Q: The target is the PadR family transcriptional regulator from Mogibacterium, possibly one domain of it: MKNDKLSGNTEMLVLNLLNEKDMYGYEIIATLRQRSENVFDLKTGTLYPLLHQLEKKKYLKAYEQEVGGKRRKYYSITALGRAFVKEKELQWKVYMKAVNQVIDGK
The starting binder, a minibinder of 81 residues: SLEEEKEAIRDDIEDRAGDIQEKLVTKITKLEEEIEKDEENGLGGSEEVIINKIIIKILWAIIKFIQKIVDILVAPVFSIQ

This is the structural model for those sequences.
């Protein structure tokens, strides 16, 4: 089974990208790869179930838009999703500070 | 360049497969809404709800199967026959 912290981190990363602009599904994958220098190589078969869960949690909404003659489903972060990201970023910063203090002996 | 062309082919395969997976998730969402409606109307034990739950499981399995095919198609370094 996946580690809960890894699953929560993936949700935060995806929502953080959407905090910058609305994106269609494969755009999220490509952006995550590019920004992480391929450390995060999220599969489409993992992404779309994740987006489904985030939509059910009301952290994002979806709408269709035609771009270049192709209809694509775009995902947009909600106010609830932005609040979730802010809380998770704070938790991550606190966690990383604590980890570093243990490793560094502080 | 050759590396750019290989990346573009991978992106196209993944984007196309992702479109299919996304449509399957949309179907799952519609079925979940039907189940919720039926459960709110006291029909949660109905044959239709049971069948829709089975269909949802099948759709998730198809999404996973598509990913396995994609992994084969984009797997290691152009094992082209």
């Amino acid at each position: 089974m996946k580690n809960d912290k890894l699953s929560g981190n993936t949700e935060m990363l995806v929502l953080n990208l959407l905090n910058e602009k609305d994106m269609y599904g494969y755009e999220i994958i490509a952006t995550l790869r590019q920004r992480s220098e391929n450390v995060f190589d999220l599969k489409t078969g993992t992404l779309y179930p994740l987006l489904h869960q985030l939509e059910k949690k009301k952290y994002l909404k979806a709408y269709e838009q035609e771009v270049g003659g192709k209809r694509r489903k775009y995902y947009s972060i909600t106010a609830l999703g932005r609040a979730f990201v802010k809380e998770k970023e704070l938790q991550w910063k606190v966690y990383m500070k604590a980890v570093n203090q243990v490793i560094d002996g502080k | 360049s050759l590396e750019e062309e290989k990346e573009a082919i991978r992106d196209d395969i993944e984007d196309r497969a992702g479109d299919i997976q996304e449509k399957l998730v949309t179907k799952i969402t519609k079925l979940e809404e039907e189940i919720e409606k039926d459960e709110e109307n006291g029909l949660g034990g109905s044959e239709e709800v049971i069948i829709n739950k089975i269909i949802i499981k099948i759709l998730w399995a198809i999404i996973k199967f598509i990913q396995k095919i994609v992994d084969i198609l984009v797997a290691p370094v152009f094992s082209i026959q």
All structures and outcomes here are computed, not measured, so real binding could differ from what the models predict.
Step 1 makes three replacements in the binder: glutamate 14 to tyrosine and glycine 18 to isoleucine on its first helix, and tryptophan 60 to phenylalanine on its second. The starting design has no dependable predicted placement on the target, so the old contacts are unknown. Judge this variant: does predicted binding drop?

A: Yes, it is predicted to drop. The variant has no dependable placement either, so no contacts explain the result. The starting design stays the baseline.

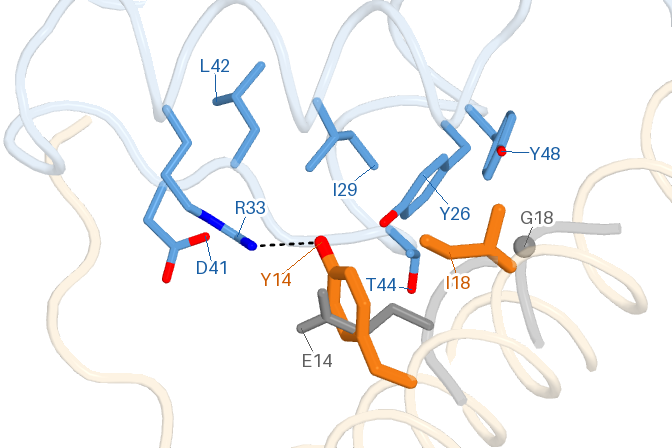
Glutamate 14 to tyrosine and glycine 18 to isoleucine, old side chains gray and new ones orange, near target residues in blue that include Tyr26, Arg33 and Tyr48. Each close-up shows one of several predicted models, with close polar atoms joined by dashes; the text counts only contacts that most of the models share.

Q: Step 2 takes threonine 29 to valine on the binder's first helix and glutamine 67 to isoleucine on its second. Both swap a polar side chain for a greasy one, and the old contacts are again unknown. Does the variant represent an improvement in predicted binding?

A: No, a predicted regression. With no reliable pose before or after, the cause stays open. The baseline is unchanged.

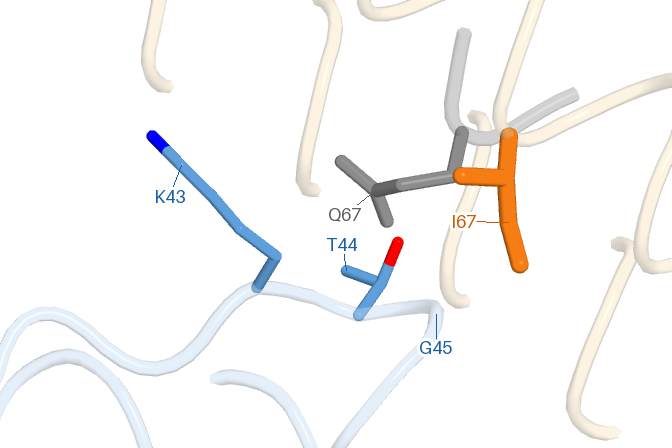
Glutamine 67 to isoleucine, near the target's Lys43, Thr44 and Gly45.

Q: Step 3 combines glycine 18 to serine, aspartate 19 to tyrosine and glutamine 67 to glutamate, with no old contacts to go by. Which direction does the predicted affinity move?

A: Upward, by a large margin, and a confident pose appears. Binder Ser18 sits against the target's Tyr26 and hydrogen-bonds to its Tyr48, once through the serine's own backbone. Binder Tyr19 lies against Lys70 and Arg72 on the target's strands. Binder Glu67 rests near the target's Lys43 and Gly45, its side chain hydrogen-bonding to the glycine's backbone. A negative charge near Lys43 probably helps, but the three changes can't be credited separately. This is the new baseline.

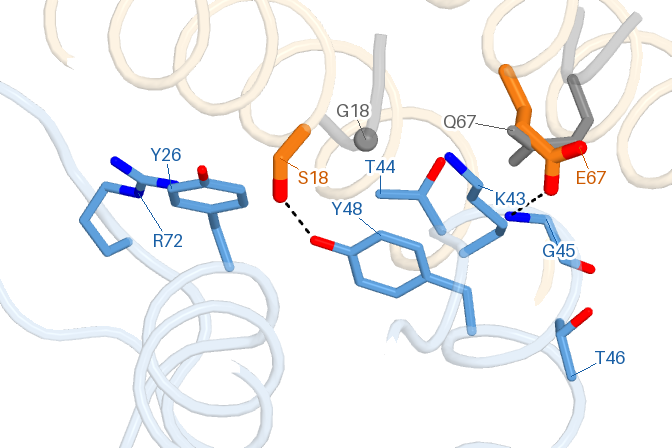
Glutamine 67 to glutamate and glycine 18 to serine, near target residues including Tyr26, Lys43, Gly45 and Tyr48.

Q: Step 4 takes tyrosine 19 to phenylalanine, where the tyrosine touches the target's Lys70 and Arg72, and glutamate 67 to arginine, where the glutamate meets Lys43 and Gly45. What is the predicted consequence for target engagement?

A: Much weaker engagement, and the confident pose is lost. A likely factor is that arginine brings a positive charge towards the target's positive Lys43, though the pair was tested together. The baseline stays.

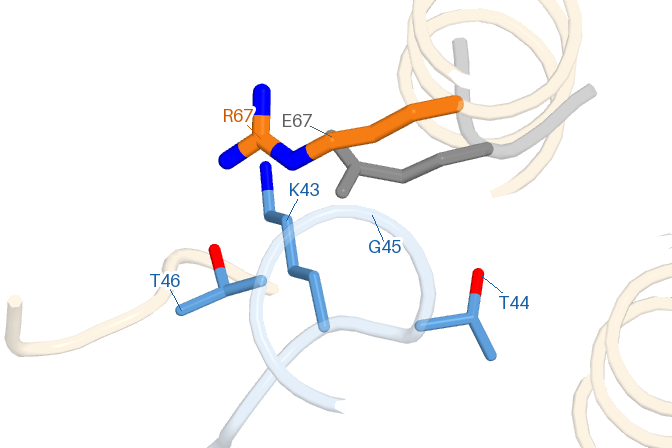
Glutamate 67 to arginine, near the target's Lys43, Thr44, Gly45 and Thr46.

Q: Step 5 repeats tyrosine 19 to phenylalanine and adds glutamate 22 to aspartate. Binder Glu22 touches the target's Tyr48 and Lys73, forms a salt bridge with Arg72 and hydrogen-bonds to the backbone of Lys73. After these replacements, is predicted binding going down?

A: Yes, far down, again without a trustworthy pose. Aspartate keeps the charge but is shorter, so it may not reach all those partners. That is an inference, since two residues changed. The baseline stays.

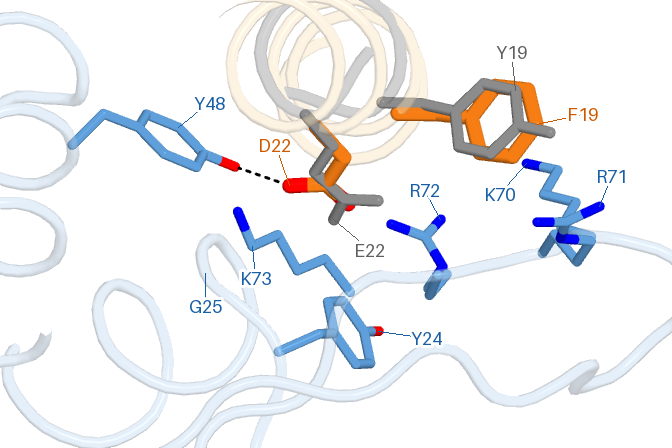
Glutamate 22 to aspartate and tyrosine 19 to phenylalanine, near target residues including Tyr48, Lys70, Arg72 and Lys73.

Q: Step 6 has tyrosine 19 to phenylalanine once more, now with aspartate 11 to asparagine. Binder Asp11 hydrogen-bonds to the target's Tyr26. If we introduce this pair, should we expect the binder to improve?

A: No, expect no meaningful change. Asn11 keeps the hydrogen bond to Tyr26, and Phe19 still lies against Lys70 and Arg72. Binder Thr26 also gains a hydrogen bond to the target's Lys73. Apparently the ring matters more at 19 than the hydroxyl, which makes that replacement an unlikely sole cause of the losses in steps 4 and 5. The baseline stays.

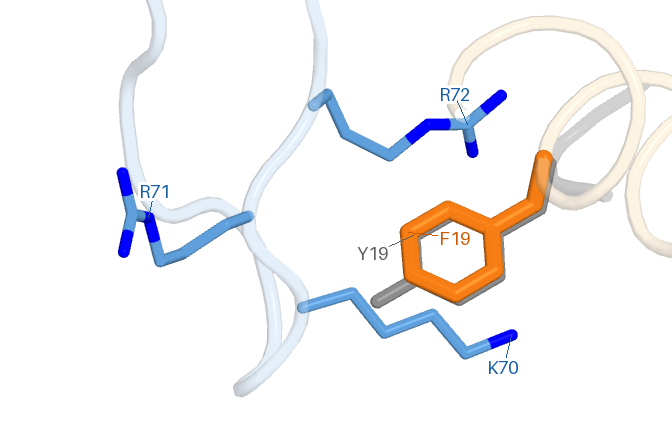
Tyrosine 19 to phenylalanine, near the target's Lys70, Arg71 and Arg72.

Q: Step 7 turns aspartate 11 and aspartate 15 both to phenylalanine. Asp11 hydrogen-bonds to the target's Tyr26; Asp15 touches Tyr26 and forms a salt bridge with Arg72. Judge the variant: does predicted binding drop?

A: Yes, it is predicted to drop. Phe11 rests on Tyr26, and Phe15 touches Tyr24, Tyr26 and Arg72, so there is plenty of aromatic contact. The lost hydrogen bond and salt bridge probably cost more than those rings return. The baseline stays.

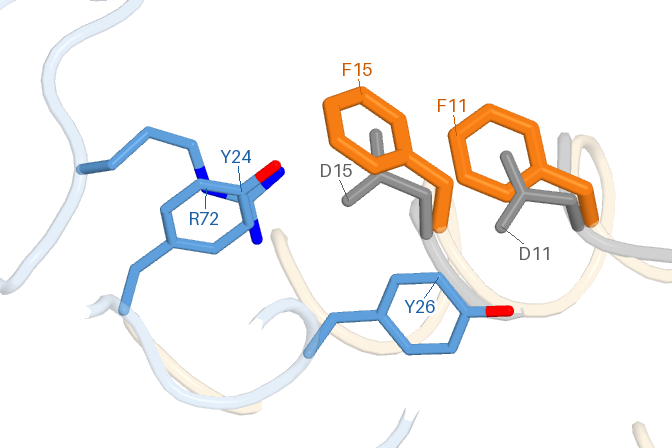
Aspartate 15 and aspartate 11 to phenylalanine, near the target's Tyr24, Tyr26 and Arg72.

Q: Step 8 takes glutamate 22 to aspartate again, with glutamate 32 to valine and glutamate 67 to lysine. Glu22 and Glu67 hold the contacts already described; binder Glu32 touches and hydrogen-bonds to the target's His52. Does this represent an improvement in predicted binding?

A: No, a severe predicted regression, with no confident pose. Two acids disappear, one of them replaced by a positive charge near Lys43, which plausibly hurts. The share of each change is unknown. The baseline stays.

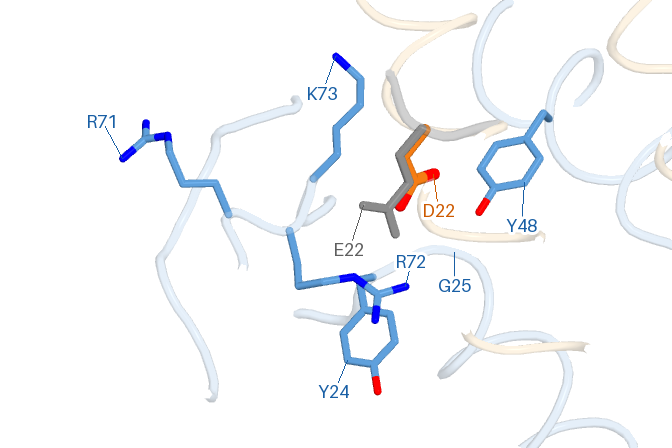
Glutamate 22 to aspartate, laid onto the earlier design's pose, near target residues including Tyr48, Arg72 and Lys73.

Q: Step 9 combines aspartate 15 to leucine, serine 18 to alanine and glutamate 22 to serine. Asp15 and Glu22 both pair with the target's Arg72, while Ser18 bonds to Tyr48. Which direction does the predicted affinity move?

A: Steeply downward, and the pose is no longer dependable. Removing both negative partners of Arg72 is a likely reason, though alanine 18 could contribute too. The baseline stays.

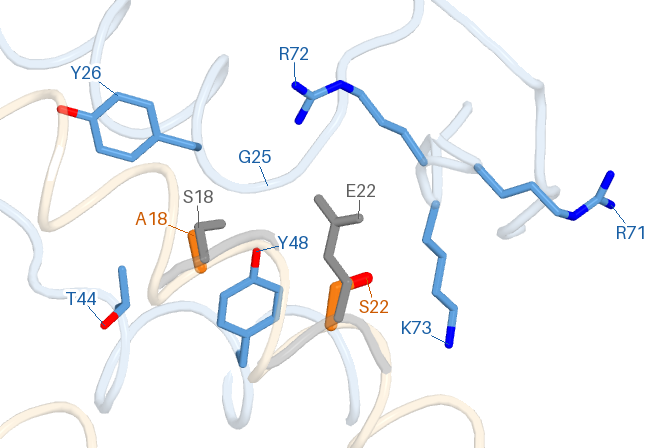
Glutamate 22 to serine and serine 18 to alanine, near target residues including Tyr26, Tyr48, Arg72 and Lys73.

Q: Step 10 takes glutamine 21 to aspartate and glutamate 22 to tyrosine. Binder Gln21 hydrogen-bonds to the target's Thr44 and touches Tyr48; Glu22 has its salt bridge to Arg72. What is the predicted consequence for engagement?

A: Much weaker engagement, with no reliable placement. Tyrosine 22 cannot supply the negative charge that faced Arg72, which may be part of it; the effect of aspartate 21 can't be separated. The baseline stays.

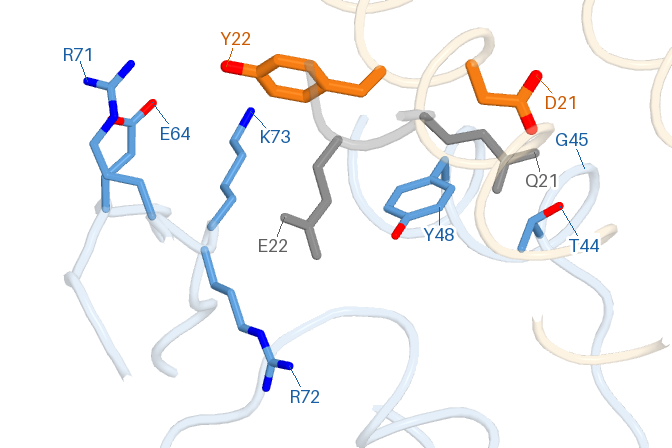
Glutamate 22 to tyrosine and glutamine 21 to aspartate, near target residues including Thr44, Tyr48, Arg72 and Lys73.

Q: Step 11 is a single replacement, glutamate 14 to aspartate. Binder Glu14 touches and hydrogen-bonds to the target's Tyr26 and forms a salt bridge with Arg33. Does predicted binding go down afterwards?

A: Yes, it goes down. Asp14 keeps the salt bridge and the contact with Tyr26 but loses the hydrogen bond, probably because its side chain is shorter. Binder Ser18 gains contact with Tyr48, without rescuing the result. The baseline stays.

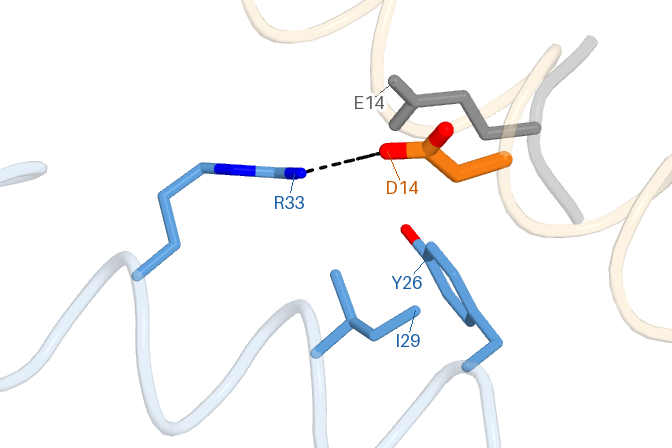
Glutamate 14 to aspartate, near the target's Tyr26, Ile29 and Arg33.

Q: Step 12 takes aspartate 11 to leucine, serine 18 to leucine and tyrosine 19 to tryptophan. The first two hydrogen-bond to the target's Tyr26 and Tyr48 respectively, and Tyr19 lies against Lys70 and Arg72. Should we expect the binder to improve?

A: No, expect a steep decline and no confident pose. The leucines cannot replace the side-chain hydrogen bonds, a plausible cause, but the larger ring at 19 can't be judged separately. The baseline stays.

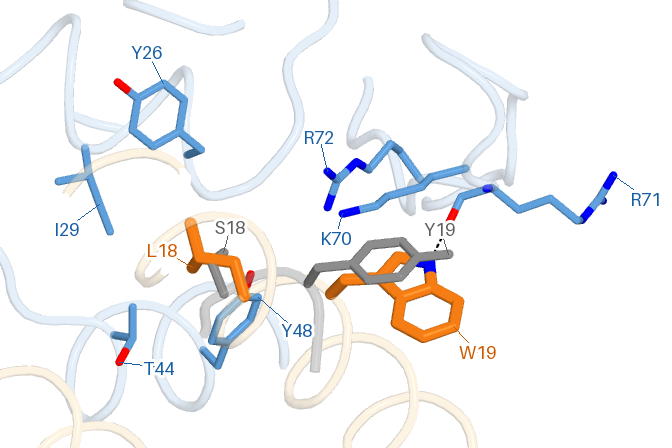
Serine 18 to leucine and tyrosine 19 to tryptophan, near target residues including Tyr26, Tyr48, Lys70 and Arg72.

Q: Step 13 pairs glutamate 14 to aspartate with glutamine 21 to isoleucine. Glu14 serves Tyr26 and Arg33 on the target, and Gln21 serves Thr44 and Tyr48. Judge the variant: does predicted binding drop?

A: Yes, it drops heavily, and the pose is lost. Aspartate 14 alone gave a smaller fall, so isoleucine 21, which cannot hydrogen-bond to Thr44 through its side chain, probably adds to the damage. The baseline stays.

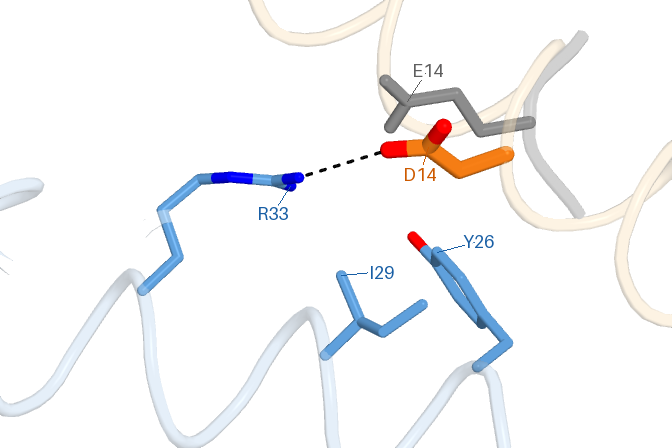
Glutamate 14 to aspartate, near the target's Tyr26, Ile29 and Arg33.

Q: Step 14 takes glutamate 14 to serine and glutamate 32 to lysine. Glu14 bridges to the target's Arg33, and Glu32 hydrogen-bonds to His52. Is this an improvement in predicted binding?

A: No, a large predicted regression, without a dependable pose. Serine removes the charge that paired with Arg33, and lysine reverses the charge at 32. Either could be responsible. The baseline stays.

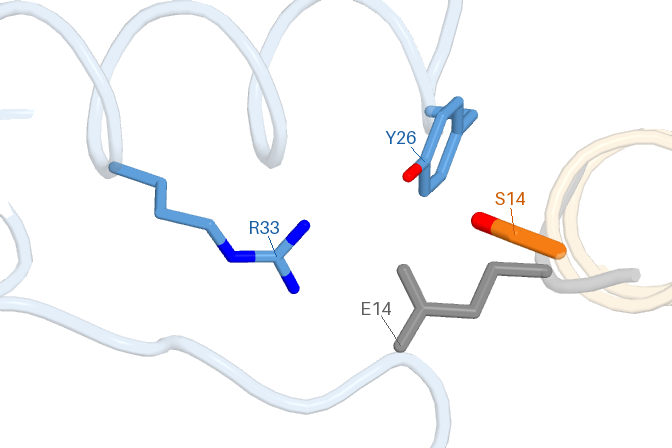
Glutamate 14 to serine, laid onto the earlier design's pose, near the target's Tyr26 and Arg33.

Q: Step 15 takes threonine 26 to asparagine and lysine 27 to glutamate. Binder Thr26 has only slight contact with the target's Glu64 and Lys73, and Lys27 has no steady contact. Which direction does the predicted affinity move?

A: Strongly upward. Asn26 now hydrogen-bonds to both Glu64 and Lys73, a good match for its longer polar side chain. Glu27 still touches nothing steadily, so asparagine is the likelier contributor, though not a proven one. This is the new baseline.

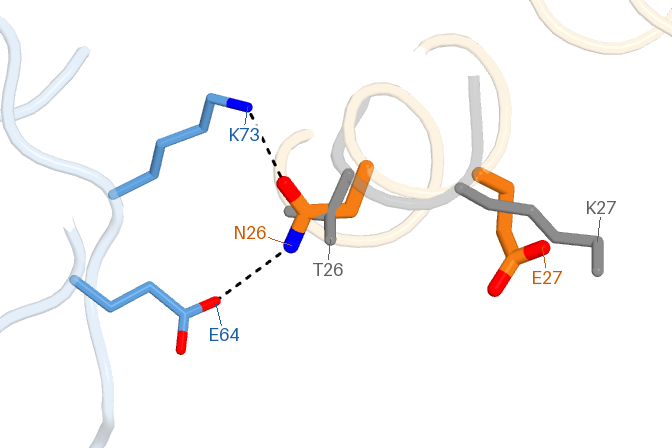
Threonine 26 to asparagine and lysine 27 to glutamate, near the target's Glu64 and Lys73.

Q: Step 16 is glutamate 32 to aspartate alone. Glu32 touches and hydrogen-bonds to the target's His52 and forms a salt bridge with Lys56. What is the predicted consequence for engagement?

A: Stronger engagement, a plain gain. Asp32 keeps the hydrogen bond and the salt bridge but loses the closer contact with His52, and Ser18 loses its backbone hydrogen bond to Tyr48. The listed contacts don't explain the gain. This becomes the baseline.

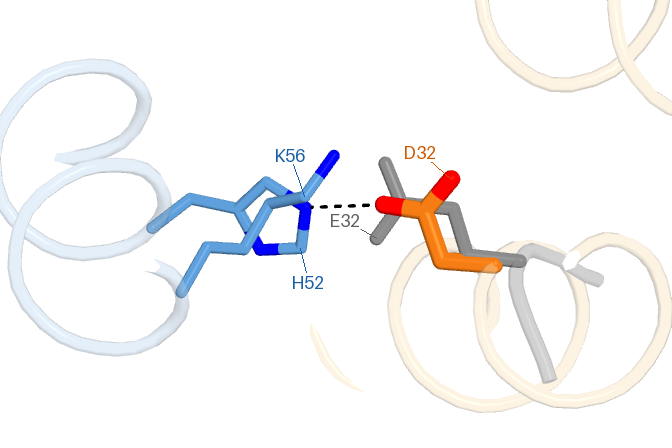
Glutamate 32 to aspartate, near the target's His52 and Lys56.

Q: Which design is best overall, and how does it compare with the start?

A: The design from step 16, predicted to be far better than the start, with a confident interface: SLEEEKEAIRDDIEDRASYIQEKLVNEITKLDEEIEKDEENGLGGSEEVIINKIIIKILWAIIKFIEKIVDILVAPVFSIQ

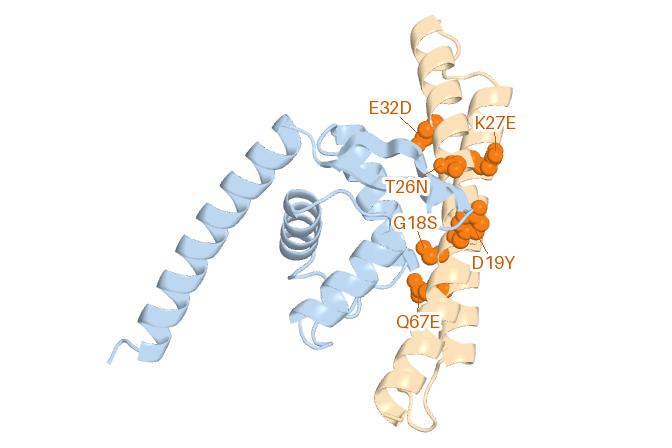
The whole final complex, target pale blue and binder pale orange, with the side chains that differ from the start as orange spheres.

Q: So what does this target want from a binder?

A: The predictions favor a first helix rich in acids, set against a target surface rich in lysine and arginine. Glutamate suits 14, facing Tyr26 and Arg33; aspartate there is predicted to be weaker. Glutamate also looks best at 22, beside Arg72 and Lys73, and aspartate at 15, though their alternatives were only tested in company. Position 32 favors an acid, aspartate over glutamate, near His52 and Lys56.

Small or medium polar side chains fit between the acids: serine at 18, glutamine at 21, and asparagine at 26 between Glu64 and Lys73. Position 11 accepts aspartate or asparagine against Tyr26. Position 19 wants an aromatic ring over Lys70 and Arg72, with tyrosine and phenylalanine about equal. On the second helix, glutamate at 67 suits Lys43 and Gly45, while Trp60 covers Tyr48, Pro49 and His52.

What to avoid is positive charge at 32 or 67, and greasy replacements for the polar residues at 11, 15, 18 and 21. Every variant carrying these is predicted to be worse, but always alongside other changes, so the blame on any one remains tentative.